Mutational analysis of an antibody Fv designed against Nicotiana SKP1-like protein 11

The target is SKP1-like protein 11 from Nicotiana: MSSEKLLTLKTSDGAEFQIEEAVAVRSQLIKNMAEAEGAIHLPNVRSDTMIKVIEYWKKHSEKGISEDELNNFDKNLVKLHHSDLFELVVAANFLADR

The starting Fv, numbered sequentially along each chain, is: VH: QVQLQESGPGLVEPSGTLSLTCAVSGGSITDGYIWTWVRQTPGTGLEWIGEIYVGLGFLYNPSLKSRVTISVDKSKNQFSLKLSSVIAADTAAYYCARSDLYDPYFDYWGQGTLVTVSS VL: DIQMTQSPSSLSASVGDRVSITCRASQNISDKLNWYQQKPGKAPKLLINAASNLQSGVPSRVSGSGSGTDFTLTISSLQSEDFATYYCQQDDRRPLTFGQGTKVEIK

The predicted pose of the binder on its target:
């Protein structure tokens, strides 16, 4: 039985996301904040960036996924436009994602 | 082929709640797309109302000041719009639409339904 | 919010004419610009995504170009089915915003 705890993330532009804690634990910031009650406010992450971050987290937490499939996903992710990739790097840095 | 169809009352009293449903056919509402409401008036043109990421989250246009709720009924393959405390300026053609997750261009639209706010 | 300004607001043209419609964003949106065609009483129809990617079923006489803040939709040889209103829309940032439209009318 996987984790059932849902975290509420609120982005800088007002989006609200619910995500399984098990998916988000690769972010040290989120892991630390998940111990507290209530919504996790992300003042430096917009919704468009958060969507990409959550897709990344979900892909990298997927059980049974091959290394080749992960590499293809990551390669496609870095093909994002330079402005989108920069925003993703900034968000990952803020989230302390490893 | 994905098709979207709006339904709901075409007339709403001032300060009431506008309520619309978008029926999705030819595909599943859970297919990883963004499901969106857009409205159109001659005065304001096309205006994005908000979107829902099924099972994940939502975002509403701040200009509508939390009067918006978008919800999903997975069993009926539908998503819905509620707009509370309506005024005459909310009279518009309302469209549901589908957008891509990464690049939110709208590749499928409903036919639109006119909603009039009047007493 | 990113404001999208289309020019002209309307134009009159004849079958066979080359027409161009411009869309200006209030800030850099890279290539995150989409074009729609709308006929009276109908929903908008997507023509182009990412500034220049032509959608399936859209005639090759329709093209898009531009990057940053300035974008152009071009119809190289206008046909009778091209008389409609055209909208640009940015998808760089929420809220998603549209231009005010350009009506292409028969001369």
């Amino acid at each position: 039985m996987s984790s059932e705890k849902l975290l509420t993330l609120k982005t800088s532009d007002g989006a609200e996301f619910q995500i399984e804690e098990a998916v988000a634990v690769r972010s040290q910031l989120i892991k630390n904040m998940a111990e507290a009650e209530g919504a996790i406010h992300l003042p430096n992450v917009r919704s468009d960036t958060m969507i990409k971050v959550i897709e990344y987290w979900k892909k990298h937490s997927e059980k049974g996924i091959s290394e080749d499939e992960l590499n293809n996903f990551d390669k496609n992710l870095v093909k994002l436009h330079h402005s989108d990739l920069f925003e993703l790097v900034v968000a990952a840095n803020f989230l302390a994602d490893r | 082929q994905v098709q979207l169809q709006e339904s709901g009352p075409g007339l709403v009293e001032p300060s009431g709640t506008l309520s619309l449903t978008c029926a999705v056919s030819g595909g599943s509402i859970t297919d990883g797309y963004i499901w969106t409401w857009v409205r159109q008036t001659p005065g304001t043109g096309l205006e994005w109302i908000g979107e829902i990421y099924v099972g994940l989250g939502f975002l509403y246009n701040p200009s509508l000041k939390s009067r918006v709720t978008i919800s999903v009924d997975k069993s009926k393959n539908q998503f819905s719009l509620k707009l509370s405390s309506v005024i005459a300026a909310d009279t518009a053609a309302y469209y549901c639409a589908r957008s891509d997750l990464y690049d939110p261009y709208f590749d499928y639209w409903g036919q639109g339904t006119l909603v009039t706010v009047s007493s | 919010d990113i404001q999208m300004t289309q020019s002209p607001s309307s134009l009159s043209a004849s079958v066979g004419d080359r027409v161009s419609i411009t869309c200006r964003a209030s800030q850099n949106i890279s290539d995150k610009l989409n074009w729609y065609q709308q006929k009276p009483g109908k929903a908008p129809k997507l023509l182009i995504n990412a500034a220049s990617n032509l959608q399936s079923g859209v005639p090759s006489r329709v093209s898009g170009s531009g990057s940053g803040t300035d974008f152009t939709l071009t119809i190289s040889s206008l046909q009778s089915e091209d008389f409609a209103t055209y909208y640009c829309q940015q998808d760089d940032r929420r809220p998603l915003t549209f231009g005010q439209g350009t009506k292409v009318e028969i001369k």

All structures and effects on binding described here are computed predictions, not measurements.

Design 1 introduces VH L56R/P104R into the starting Fv, and predicted binding is improved. In CDR-H2, VH L56 lies against target F17 and I54. Arginine gives up these hydrophobic contacts, keeps the main-chain hydrogen bond with target Q18, and adds a bond to the Q18 backbone and a salt bridge with target E20, despite the nearby target K58. In CDR-H3, VH R104 grazes target I51, where proline has no lasting contact. The new polar bonds plausibly help, but neither mutation is tested alone. This design becomes the template, the best so far and the basis for further mutations.

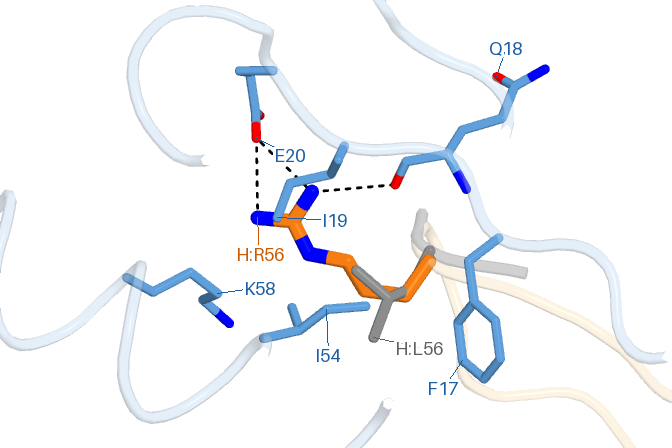
VH L56R near target F17, Q18, E20, I54 and K58, with the old side chain in gray, the new one in orange and target residues in blue. Here and below, any dashes link polar atoms that lie close in one sampled model; only those that persist from model to model count as bonds in the text.

Design 2 combines VH R56I with VL K32Y/L96W and ranks far worse than the template. The complex cannot be modelled reliably. Isoleucine cannot keep the salt bridge from VH R56 to target E20, nor tyrosine that from VL K32 to target D84, while VL L96 has no regular contact to lose. The decline cannot be assigned to any one mutation.

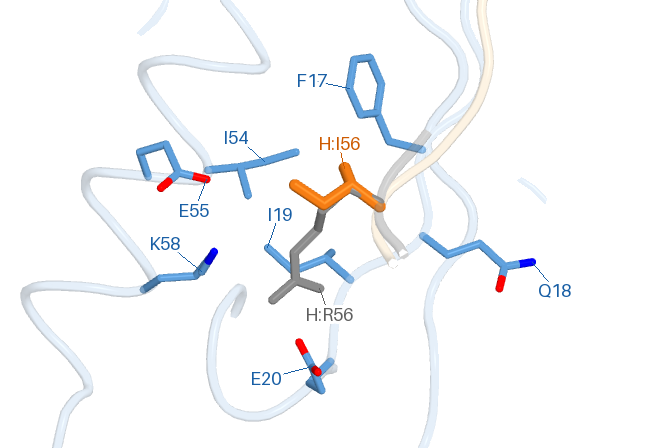
VH R56I laid onto the template pose, near target Q18, E20, I54 and K58.

With VH Y102G and VL D31S/D92E in design 3, computed binding goes down sharply. VH Y102 in CDR-H3 rests against target I51 and K52, whereas glycine only brushes K52. VL S31 makes marginal contact with target H81, and VL E92 gains a backbone hydrogen bond to target R46. Loss of the aromatic ring is a likely cause, although it is not isolated.

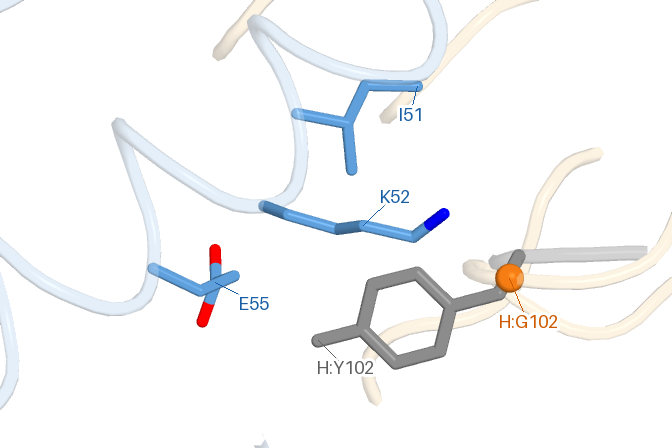
VH Y102G with target I51, K52 and E55.

Design 4, VH L101F, is expected to be a much weaker binder. Both side chains meet target I51 and E55 from CDR-H3, but the neighbouring VH Y102 loses its contact with target K52. New salt bridges from VH R104 and VL R94 to target D48 do not compensate. The rigid ring may fit this helical surface less well than leucine.

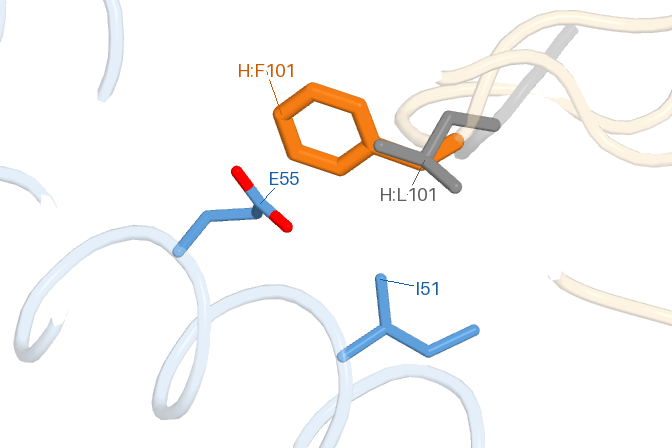
VH L101F beside target I51 and E55.

Design 5 carries VH Y53F/R56K/L101F, and predicted binding is greatly reduced. No dependable binding geometry emerges. In the template, VH Y53 lies on target I51 and E55 and hydrogen bonds to E55, presumably through the hydroxyl that phenylalanine lacks. VH K56 keeps the charge of arginine but has fewer hydrogen bond donors. Since VH L101F is very unfavorable alone, the cost of the other two mutations is unknown.

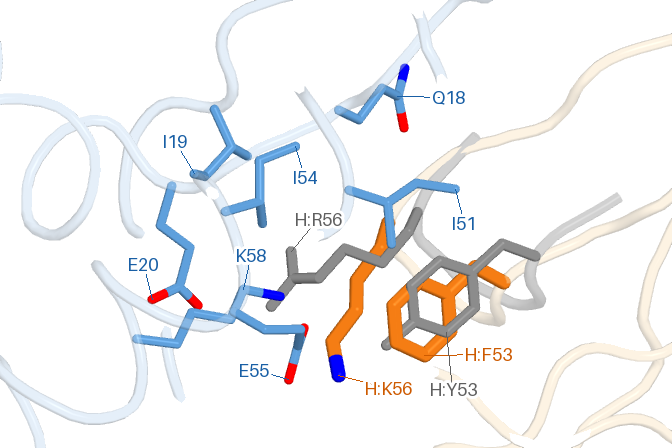
VH Y53F/R56K with target Q18, E20, I51 and E55.

In design 6, VL K32Y leaves predicted binding essentially unchanged. This CDR-L1 position exchanges its salt bridge with target D84 for contact with target H81 and H82 and a hydrogen bond to the H82 backbone. VH Y102 also reaches target L80. The gains and the loss appear to balance, and the template keeps lysine.

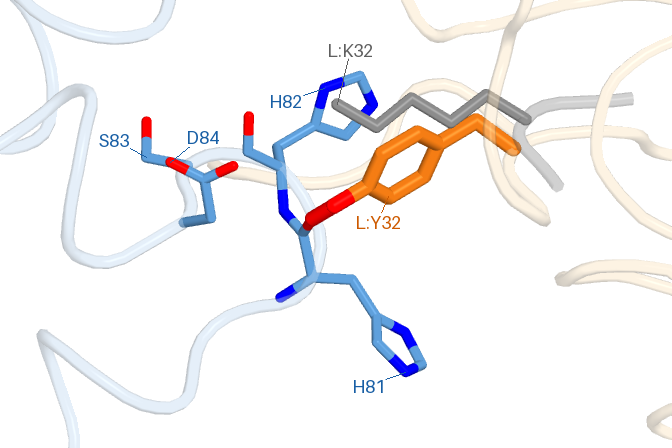
VL K32Y near target H81, H82, S83 and D84.

Design 7, VH L101I, ranks worse. Isoleucine retains the contacts with target I51 and E55. Elsewhere, VH L59 loses touch with target D13, and the salt bridges to target D48 seen in design 4 recur. The local contacts do not explain the decline, but the two substitutions together suggest that the shape of leucine matters as well as its hydrophobicity.

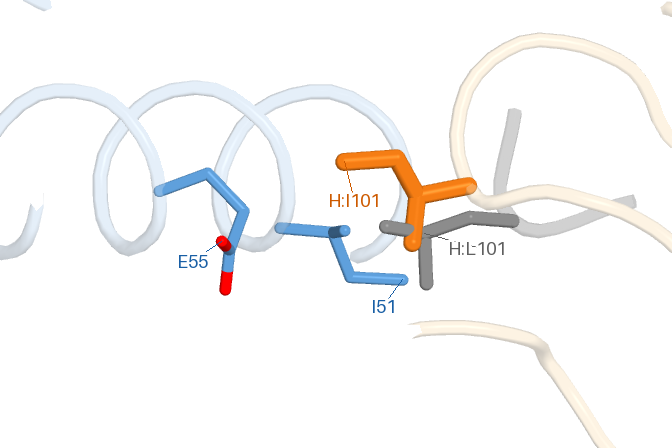
VH L101I beside target I51 and E55.

VH F58V in design 8 reduces predicted binding. VH F58 in CDR-H2 lies against target E16 and pairs with its backbone, while valine only skims target A15 and E16. The adjacent VH L59 also loses contact with target G14. The smaller, branched side chain seems to hold the loop less well against this target strand.

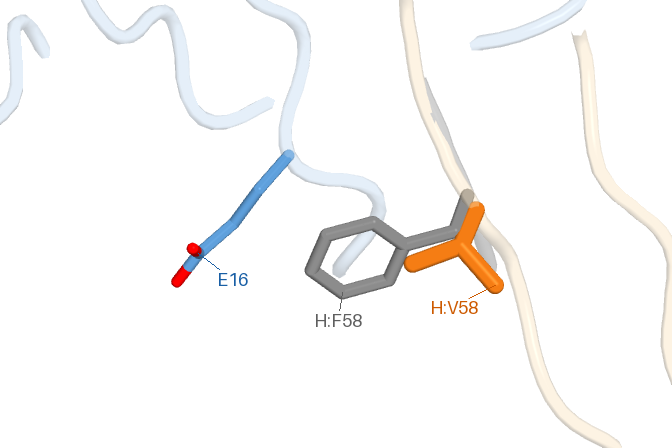
VH F58V next to target E16.

Design 9 introduces VL R94K, and computed binding goes up. In CDR-L3, arginine hydrogen bonds to target S47 and rests against target D48. Lysine instead forms a salt bridge with D48, as does VH R104. Better charge pairing at this aspartate may outweigh two new like-charge approaches, VH E51 to target D48 and VL K32 to target R46. Similar bridges occur in poorer designs, however, so they are not sufficient by themselves. This design becomes the template.

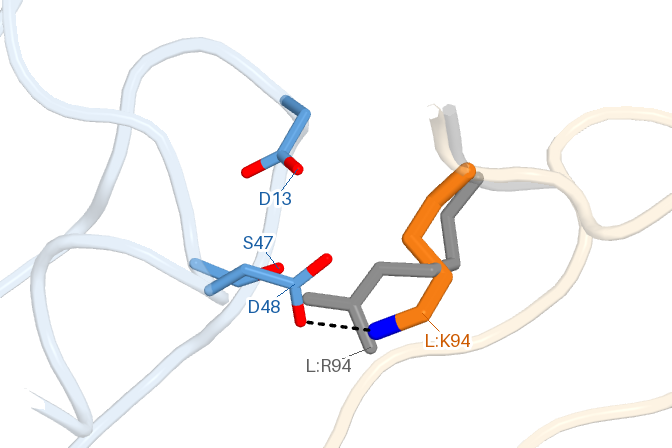
VL R94K with target D13, S47 and D48.

Design 10, VH L59R/R104G, ranks far worse than the new template. VH L59 covers target D13, G14 and A15, whereas arginine keeps only A15 of these and reaches toward target S47 and D48, forming a hydrogen bond and a salt bridge. VH F58 loses both its packing and its backbone bond with target E16, and VH G104 gives up the bridge to D48. Loosening of the strand pairing and removal of the CDR-H3 charge may both contribute.

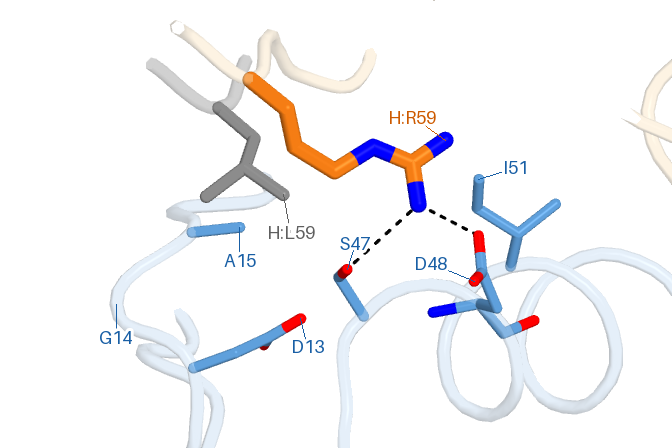
VH L59R among target D13, G14, A15, S47 and D48.

Design 11 joins VH D31S to VL K32Y/D91S and is expected to be a weaker binder. VH position 31 stays clear of the target. VL Y32 replaces the salt bridge to target D84 with a hydrogen bond and lies against target H81 and D84, while VL S91 gains a glancing contact with target D48. VH Y53 and VH L59 lose contact with target I51 and D13, respectively, which suggests a shift in how the Fv sits.

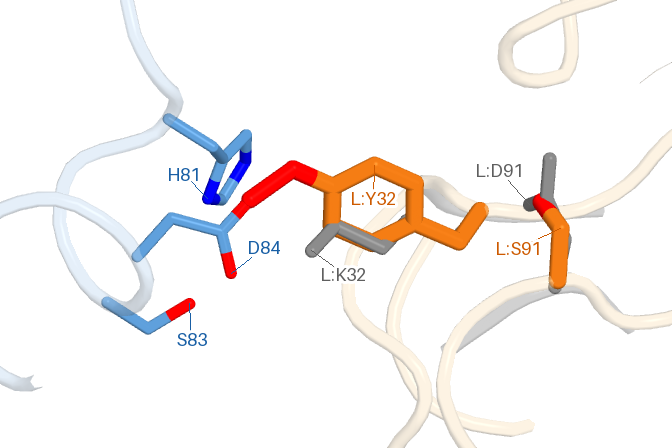
VL K32Y/D91S with target H81, S83 and D84.

In design 12, VL K94Y strongly reduces predicted binding. The Fv can no longer be placed on the target with confidence. Tyrosine cannot form the salt bridge that lysine makes with target D48, so the lost charge, the added bulk or both are probably responsible.

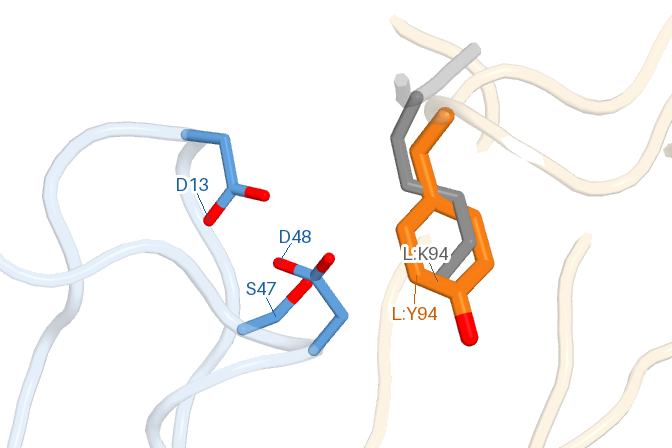
VL K94Y with target D13, S47 and D48.

Design 13 carries VH R56W/F58N/L59Y, and computed binding goes down. CDR-H2 keeps its main-chain bonds with target Q18 and E16. VH W56 contacts target I19, I54 and K58 but lacks the salt bridge to target E20, and VH N58 loses the packing against E16. VH Y59 preserves the leucine contacts and adds a hydrogen bond to the backbone of target D13. These additions apparently do not repay the losses, though the individual effects are unresolved.

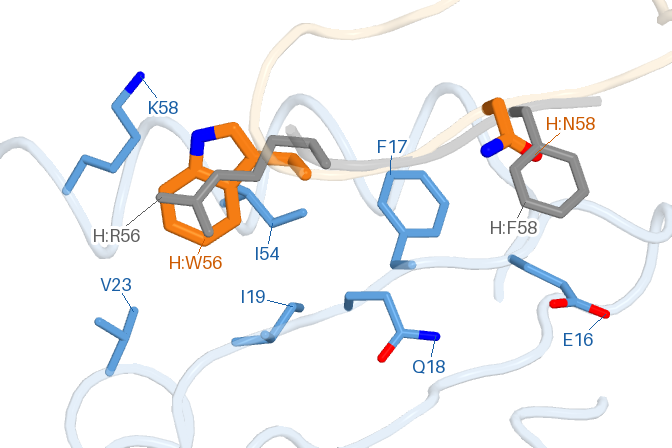
VH R56W/F58N near target E16, Q18, I19, I54 and K58.

Design 14, VH D31S alone, ranks about the same as the template. Neither aspartate nor serine at this CDR-H1 position engages the target consistently, which fits the neutral result. The template stays as it is.

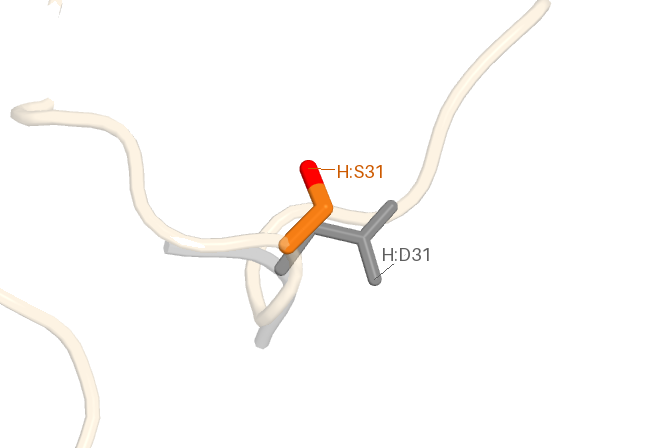
VH D31S, with no target residue close enough to be drawn.

Design 15 combines VH D31S/D107Q with VL K32Y, and predicted binding is improved. VL Y32 gives up the salt bridge with target D84 but removes a positive charge near target R46. It settles against target H81, S83 and D84 and hydrogen bonds to H81 and D84, including the D84 backbone. Neither mutated VH residue contacts the target, yet VH Y102 gains packing with target I51 and E55, and VH R104 with target D48. VH D107Q may adjust CDR-H3 indirectly, but it is never tested alone, and the other two mutations are neutral in designs 6 and 14. The gain can be credited only to the combination, which is carried forward.

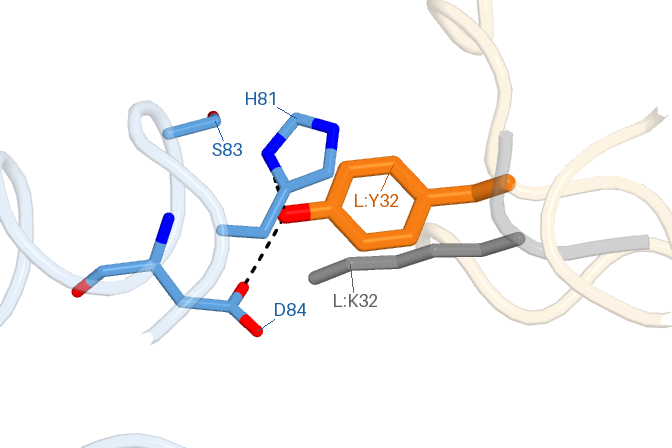
VL K32Y beside target H81, S83 and D84.

Design 15 is the best overall. It carries VH D31S/L56R/P104R/D107Q and VL K32Y/R94K and ranks far better than the starting Fv, with an interface predicted at moderate confidence.

Its sequence is: VH: QVQLQESGPGLVEPSGTLSLTCAVSGGSITSGYIWTWVRQTPGTGLEWIGEIYVGRGFLYNPSLKSRVTISVDKSKNQFSLKLSSVIAADTAAYYCARSDLYDRYFQYWGQGTLVTVSS VL: DIQMTQSPSSLSASVGDRVSITCRASQNISDYLNWYQQKPGKAPKLLINAASNLQSGVPSRVSGSGSGTDFTLTISSLQSEDFATYYCQQDDRKPLTFGQGTKVEIK

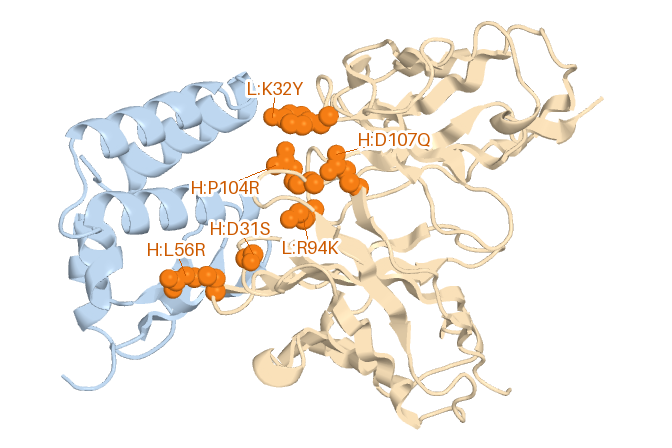
The final complex, with the target in pale blue, the Fv in pale orange and side chains that differ from the start as orange spheres.

The predictions favor a binder whose CDR-H2 pairs with the target backbone at E16 and Q18, with arginine at VH 56 reaching target E20, phenylalanine at VH 58 against E16, and leucine at VH 59 over target D13 to A15. On the helical surface formed by target I51, K52 and E55, they favor leucine at VH 101 and, on less direct evidence, tyrosines at VH 53 and VH 102. Target D48 is best met by positive side chains, lysine at VL 94 and probably arginine at VH 104. Tyrosine at VL 32 suits target H81 and D84, although it accompanies a predicted gain only in combination.

The single changes to avoid are phenylalanine or isoleucine at VH 101, valine at VH 58 and tyrosine at VL 94. Combinations that remove VH R56 or put glycine at VH 102 or VH 104 also rank worse. In these models, extra salt bridges do not make up for poorer packing on the target strand or helix.